# Fitting a minibinder to a Leviviricetes coat protein

Let's begin with an arginine. It stands on a strand of our target, a coat protein from the Leviviricetes RNA phages, and our 91-residue minibinder surrounds it with side chains from two helices. Every structure and binding effect you will meet here is inferred by computation, and none is observed.

The target: MAYTLTDPISITIDGVAHSLKRVNQDAYGSEYLDRSTSALYEVRMKIRHTKEASKIGQIRMDRHNVELTKTVYGSGINPDVVTQAYIVIRNGYNAPTADTQKLSSGLVAALTADNLTGVINWQN

The starting binder: SSHNRYRRNNQVMIQLENLYHEMMDAYDQFEERNEDSDSESVYERLEEMDDLLEEMNELIDDFMHDPSDPDEVMEKAQELRDRFYEVLEAQ

This is the structural model for those sequences.
Amino acid sequence: MAYTLTDPISITIDGVAHSLKRVNQDAYGSEYLDRSTSALYEVRMKIRHTKEASKIGQIRMDRHNVELTKTVYGSGINPDVVTQAYIVIRNGYNAPTADTQKLSSGLVAALTADNLTGVINWQN
Amino acid sequence: SSHNRYRRNNQVMIQLENLYHEMMDAYDQFEERNEDSDSESVYERLEEMDDLLEEMNELIDDFMHDPSDPDEVMEKAQELRDRFYEVLEAQ
Repeated sequence: MAYTLTDPISITIDGVAHSLKRVNQDAYGSEYLDRSTSALYEVRMKIRHTKEASKIGQIRMDRHNVELTKTVYGSGINPDVVTQAYIVIRNGYNAPTADTQKLSSGLVAALTADNLTGVINWQN
Repeated sequence: SSHNRYRRNNQVMIQLENLYHEMMDAYDQFEERNEDSDSESVYERLEEMDDLLEEMNELIDDFMHDPSDPDEVMEKAQELRDRFYEVLEAQ
């Protein structure tokens, strides 16, 4: 049974569930947006897929970029405030899906709230 | 308006993706036509085109994350395209 990304995608930020509806899609990616949870900000997810050119002597790679962006609307002289996080996954064109998913899941699990706070505060 | 800017950025993304895939197709055809070649010139051209394709891919990723200047990204993409075809069509 093959999984398919849902429309909408539910994303919880600071305990608030956001329902991001698909607003754009083509062969190379998609975009999801929630502007209904708050009048003060929007939450947007972008997904891009591409096939990379191979370096000589290297296996051709697929690239998957998944971005989440929160934009707090400005007013008057105050600009919008944008916060963004994304992951780029690269896999060999014939790599088993499970192997790529397991590595990616390991990274996601390592990015706990404490570790994210550390990274944001310049720990390494 | 932010709606008009959003629509312009989406149109630019579509144009950039189409351009990248056109260049990838041309690269694959060049590689196929020359698959039996031992020419140092062919290997150097393949390597240079490969690097230009990666620059294009990174440019598109950067624009996806920060679509603040669609005219600038298109200008840079066109320059990369021009350099790519100069290498592809070299005598």

That arginine is the target's Arg48. In each round we mutate the binder and compare it with the parent sequence, the best design so far.

## Round 1: p.Tyr6Lys + p.Glu31Met + p.Glu54Asp

Binder Tyr6 hydrogen-bonds to target Glu31 and rests against target Arg44. The binder's own Glu31 grazes target Arg60, while its Glu54 pairs with target Arg63 but lies near the like-charged target Glu52.

Relative to the parent sequence, these mutations make the predicted interaction much weaker, and no reliable pose emerges. Lysine may be unwelcome beside Arg44, but we cannot separate the three effects.

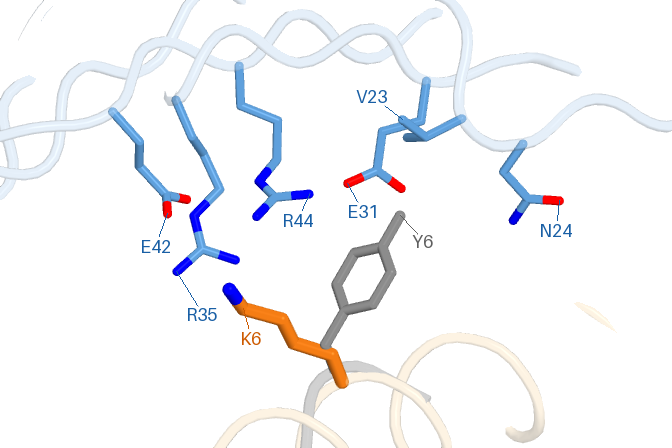
Here is p.Tyr6Lys near target Glu31, Glu42 and Arg44, with the old side chain gray, the new one orange and target residues blue. Here and below, any dashes link polar atoms that lie close in one sampled model; the text counts only contacts that most of the models share.

## Round 2: p.Asn10Tyr + p.Asp28Tyr + p.Asp61Gln

Binder Asn10 brushes target Asn24 and Glu31. Binder Asp28 forms a salt bridge with target Arg60, and binder Asp61 bridges to target Arg48 and Arg63.

This variant is predicted to bind more loosely, and its placement is uncertain. Removing two acids that face arginines is a plausible cause.

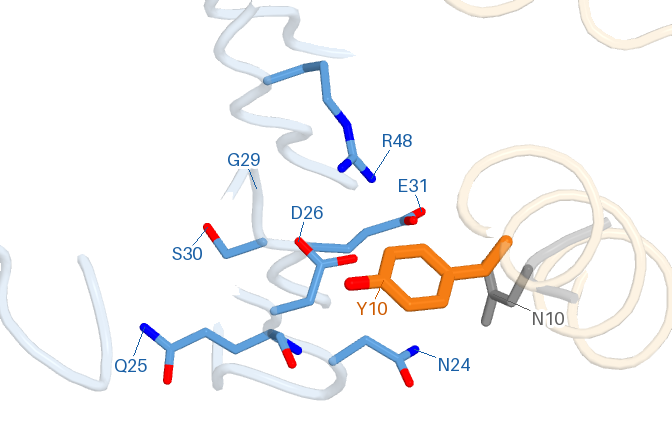
We see p.Asn10Tyr beside target Asn24, Asp26 and Glu31.

## Round 3: p.Asp61Tyr

Now binder Asp61, partner of target Arg48 and Arg63, changes alone.

If we make this mutation, the binder is expected to bind far worse, with no dependable pose. The trouble could be added bulk or lost charge.

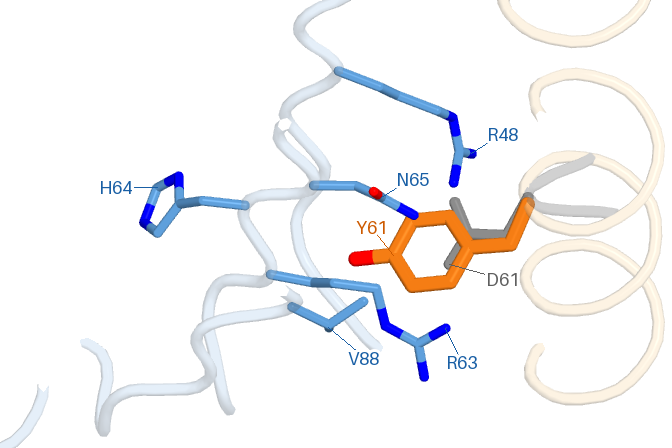
This is p.Asp61Tyr among target Arg48, Arg63 and Asn65.

## Round 4: p.Asp61Ala

The same aspartate, with the same two salt bridges, becomes a small alanine.

Predicted affinity stands far below the parent's, again without a settled pose. Since large and small neutral residues both suffer, the missing carboxylate is the likelier explanation.

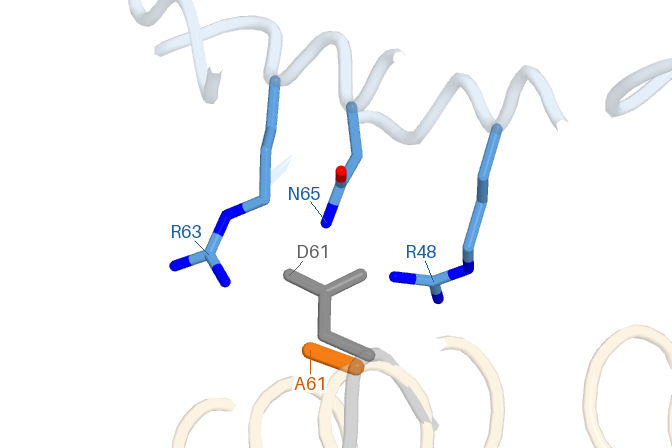
Target Arg48, Arg63 and Asn65 appear with p.Asp61Ala.

## Round 5: p.Glu17Ser + p.Glu54Lys + p.Asn57Glu

Binder Glu17 lies against target Arg48 in a salt bridge, and binder Asn57 hydrogen-bonds to that same arginine. Binder Glu54 pairs with target Arg63.

With these mutations applied, predicted binding is greatly reduced, and the binder cannot be placed reliably. The new lysine may repel Arg63, though any of the three could contribute.

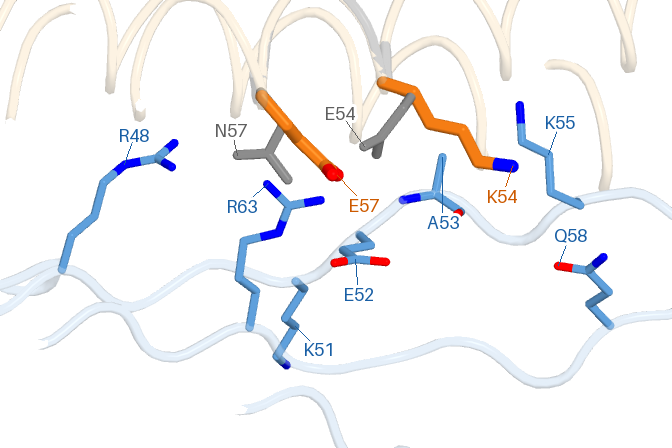
We see p.Glu54Lys and p.Asn57Glu near target Arg48, Glu52 and Arg63.

## Round 6: p.Glu17Ser

Take the serine by itself, replacing the binder glutamate that pairs with target Arg48.

Relative to the parent sequence, the predicted interaction is stronger, so we carry this mutation forward. Ser17 only skims target Tyr28 and Arg48, but binder Met13, Ile14 and Tyr20 gain packing against target Arg48, Asp26 and Lys51, respectively. Binder Asn57 and Ile60 let go of Arg48, and binder Tyr6 loses its hydrogen bond to target Glu31.

A smaller residue perhaps lets the first helix settle more snugly, which would be worth more than the exposed salt bridge.

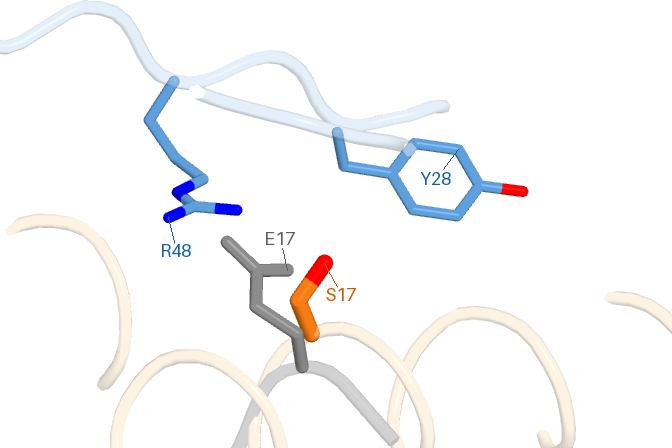
Here p.Glu17Ser faces target Tyr28 and Arg48.

## Round 7: p.His3Tyr + p.Tyr20Glu + p.Asp28Gly

Binder His3 grazes target Arg35. Binder Tyr20 lies on target Thr50 and Lys51, hydrogen-bonding to the lysine's backbone, and binder Asp28 pairs with target Arg60.

This trio is predicted to bind far more loosely, leaving no trustworthy pose. Losing the ring, losing the salt bridge and putting flexible glycine in a helix are all suspects.

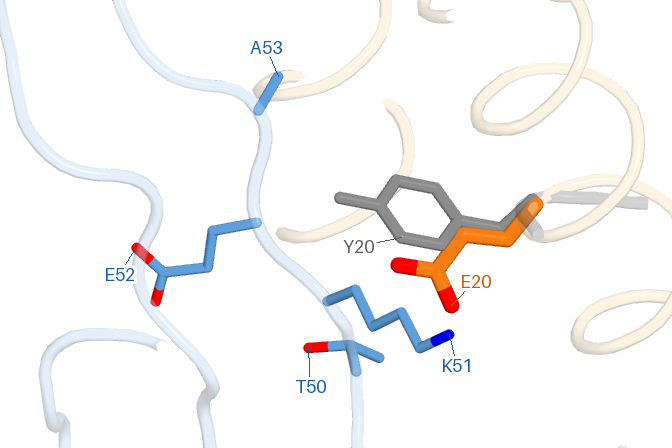
This is p.Tyr20Glu beside target Thr50 and Lys51.

## Round 8: p.Met13Lys + p.Asp51Tyr + p.Leu53Ile

Binder Met13 leans on target Arg48, binder Asp51 pairs with target Lys55, and binder Leu53 covers target Ala53.

If we make these mutations, expected binding is much worse, and the pose is unresolved. A positive charge against Arg48 looks unfavorable, but it is not tested alone.

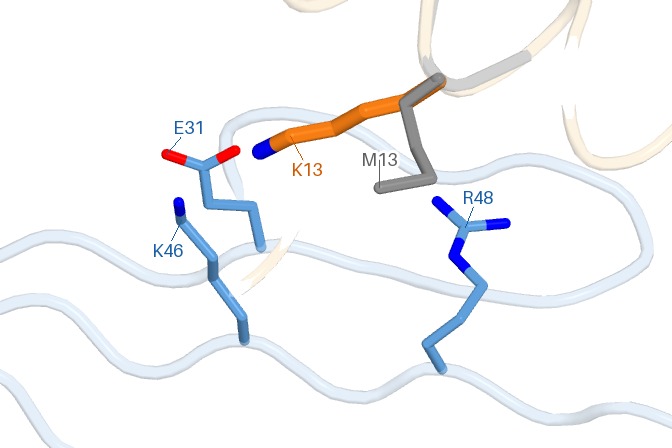
We see p.Met13Lys near target Glu31, Lys46 and Arg48.

## Round 9: p.His3Glu

We return to binder His3, in faint contact with target Arg35.

Computed affinity stands below the parent's. Glu3 does form a salt bridge with Arg35, while binder Ile60 loses its packing on target Thr50. The contacts don't clearly explain the decline, but notice that a new charge pair guarantees nothing.

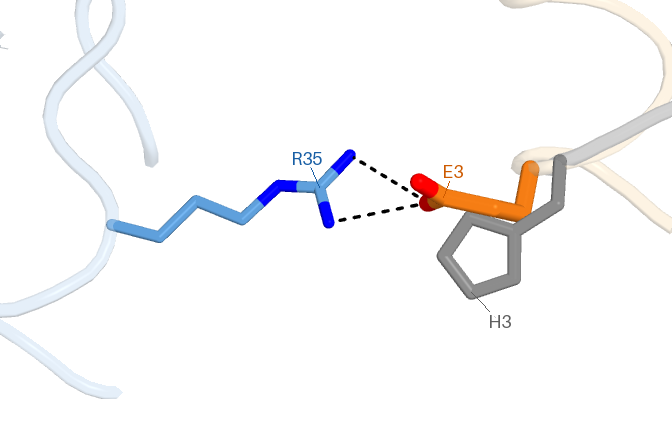
Target Arg35 appears with p.His3Glu.

## Round 10: p.Ser2Arg + p.Met24Val + p.Glu31His

Binder Ser2 has no lasting target contact. Binder Met24 rests on target Glu52, Ala53 and Arg60, and binder Glu31 brushes that arginine.

With these mutations applied, predicted binding is enhanced, and all three join the parent sequence. Arg2 lies against target Tyr73 and forms a salt bridge with target Asp80. Val24 only grazes target Lys51 and Arg60, and His31 skims target Ile56. Binder Asp50 loses a hydrogen bond to the backbone of target Ser54, and binder Asp51 its bridge to target Lys55.

Arginine suits a spot offering both a ring and an acid, but the credit belongs to the group.

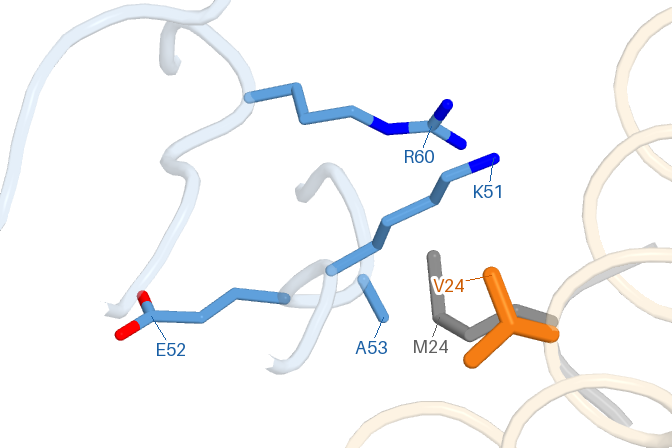
Here is p.Met24Val near target Lys51, Glu52, Ala53 and Arg60.

## Round 11: p.Met64Phe

Binder Met64 nestles among target Lys46, Ile47, Arg48 and Asn65, with a backbone hydrogen bond to Lys46.

Relative to the parent sequence, the predicted interaction is weaker. Phe64 keeps those contacts and adds target Glu67. However, binder Tyr20 and Asn57 lose packing on target Thr50, and binder Tyr27 loses its hydrogen bond to the backbone of target Ser54. The rigid ring may nudge the whole binder out of position.

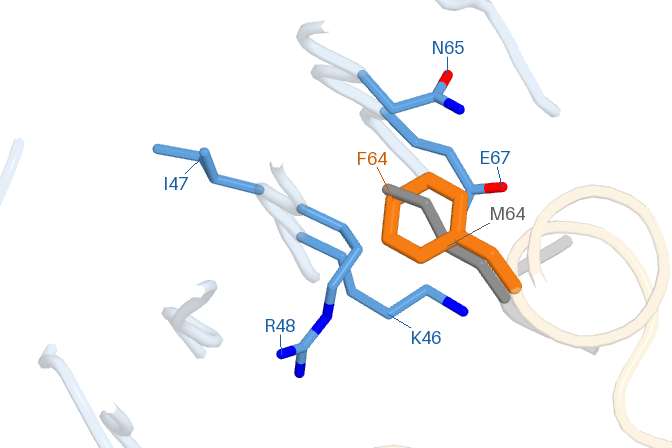
We see p.Met64Phe among target Lys46, Ile47, Arg48, Asn65 and Glu67.

## Round 12: p.Tyr27Phe + p.Glu54Asp + p.Met64Leu

Binder Tyr27 covers target Ala53 and bonds to the backbone of target Ser54. Binder Glu54 now pairs with target Lys55, and binder Met64 sits against target Lys46, Ile47, Arg48 and Asn65.

This variant is predicted to bind much more loosely, with no convincing pose. Each mutation looks conservative, yet we remove a hydroxyl, shorten an acid and introduce a branch. Those costs may add up.

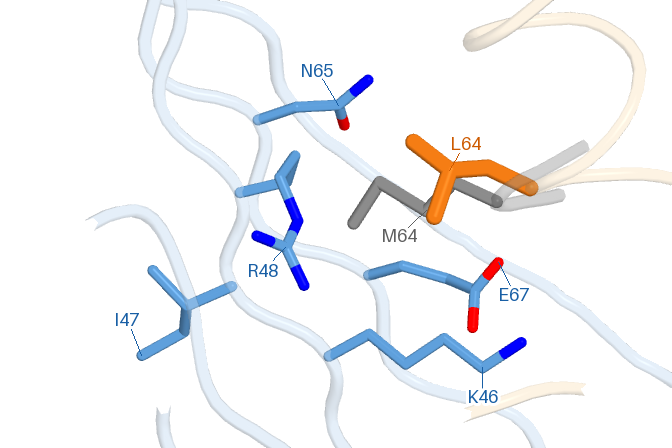
This is p.Met64Leu beside target Lys46, Arg48 and Asn65.

## Round 13: p.Asp61Glu

Binder Asp61 now pairs with target Arg63 and hydrogen-bonds to target Asn65.

If we lengthen it to glutamate, the binder is expected to bind about equally well, and the parent stays. Glu61 keeps both contacts, which fits the idea that the carboxylate matters.

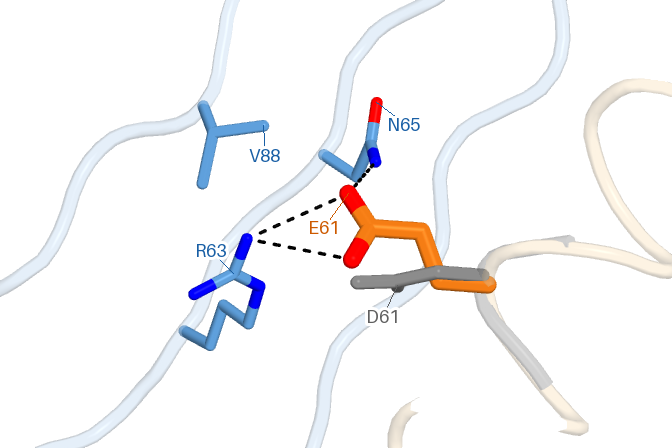
Target Arg63, Asn65 and Val88 appear with p.Asp61Glu.

## Round 14: p.His21Asn

Binder His21 lies against target Tyr28, Thr50 and Lys51, and hydrogen-bonds to the lysine's backbone.

Predicted affinity stands far below the parent's, and no firm pose appears. Asparagine can hydrogen-bond too, so what it probably lacks is the ring's reach and packing surface.

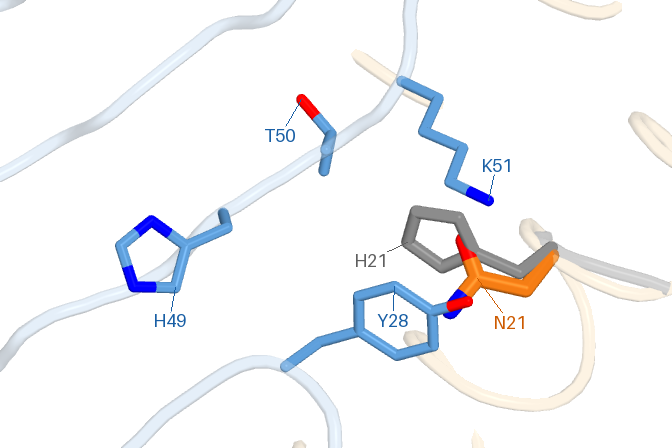
Here p.His21Asn faces target Tyr28, Thr50 and Lys51.

## Round 15: p.Met64Tyr

Back to binder Met64, in its niche between target Lys46, Ile47, Arg48 and Asn65.

With tyrosine here, predicted binding is sharply reduced, and placement is uncertain. Taken with phenylalanine, this suggests a niche better suited to a slim, flexible chain.

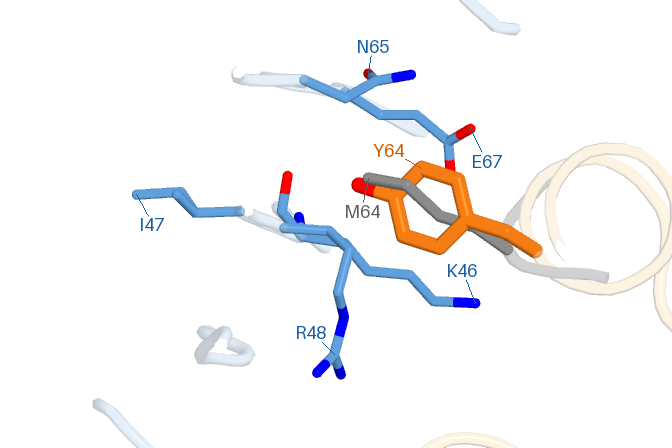
We see p.Met64Tyr near target Lys46, Ile47, Arg48 and Asn65.

## Round 16: p.Asp50Tyr

Binder Asp50 rests against target Lys55 and forms a salt bridge with it.

Relative to the parent sequence, the predicted interaction is stronger, and we keep the mutation. Tyr50 spreads across target Ala53, Ser54 and Lys55. Covering this loop with a broad ring plausibly outweighs one exposed charge pair.

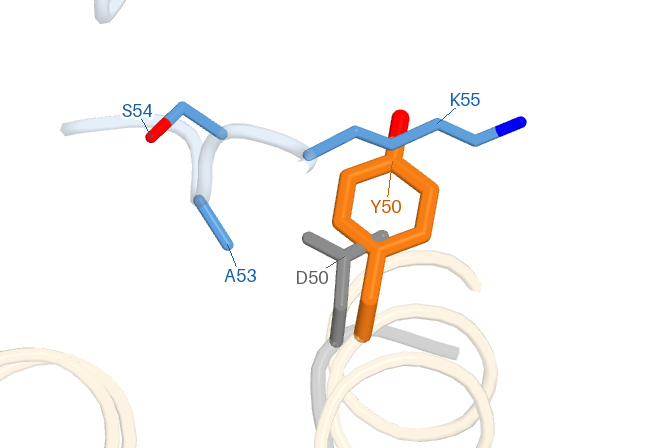
This is p.Asp50Tyr beside target Ala53, Ser54 and Lys55.

## Round 17: p.Asp61Glu

We try glutamate at binder position 61 again, now with Tyr50 present. The aspartate still pairs with target Arg63.

This time the variant is predicted to bind far more loosely, with no reliable pose. The contacts don't explain the difference from round 13. Tyr50 may leave less room for adjustment, or the prediction may be fragile here.

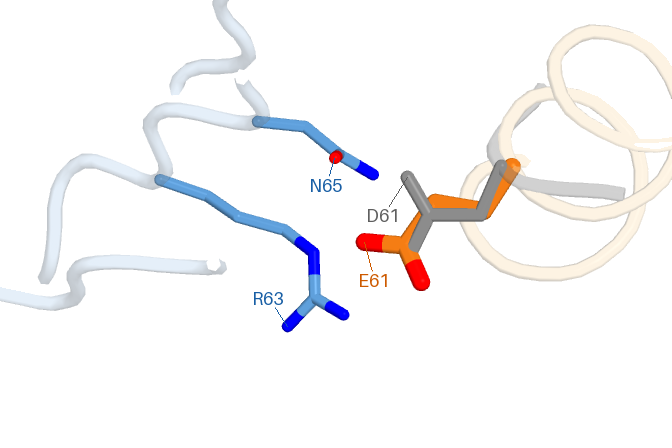
Target Arg63 and Asn65 appear with p.Asp61Glu.

## What this target wants from a binder

Our best design comes from round 16 and carries p.Ser2Arg + p.Glu17Ser + p.Met24Val + p.Glu31His + p.Asp50Tyr. It is predicted to bind far better than the starting binder, with a confidently modelled interface.

Its sequence: SRHNRYRRNNQVMIQLSNLYHEMVDAYDQFHERNEDSDSESVYERLEEMYDLLEEMNELIDDFMHDPSDPDEVMEKAQELRDRFYEVLEAQ

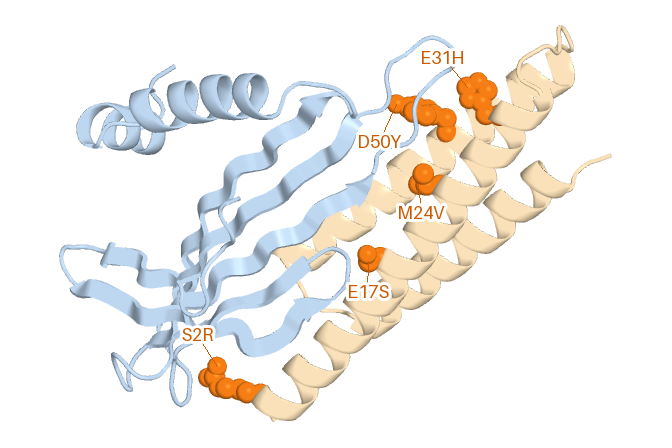
The final complex shows the target in pale blue, the binder in pale orange and side chains that differ from the start as orange spheres.

Around target Arg48, the predictions favor nonpolar packing from binder Met13, Ile60 and a flexible Met64, with a small serine at binder position 17. Next door, they favor an acid at binder position 61 facing target Arg63, with aspartate the safer choice.

Along the target stretch from Thr50 to Ile56, they favor rings. Binder Tyr20, His21 and Tyr27 combine packing with hydrogen bonds to the target backbone, while binder Tyr50 covers the loop. Of these, only positions 21 and 50 are tested singly.

At the edges, binder Arg2 meets target Tyr73 and Asp80, though it arrives with two other mutations. Binder His65, never varied, hydrogen-bonds to target Asn65 and Glu67 and rests on target Tyr86.

The predictions argue against a neutral residue at binder position 61, an aromatic at 64 and trading away the ring at 21. They also caution against valuing every salt bridge alike: the acid at 61 appears important, yet the design improves on giving up those at 17 and 50, each time with broader packing in return.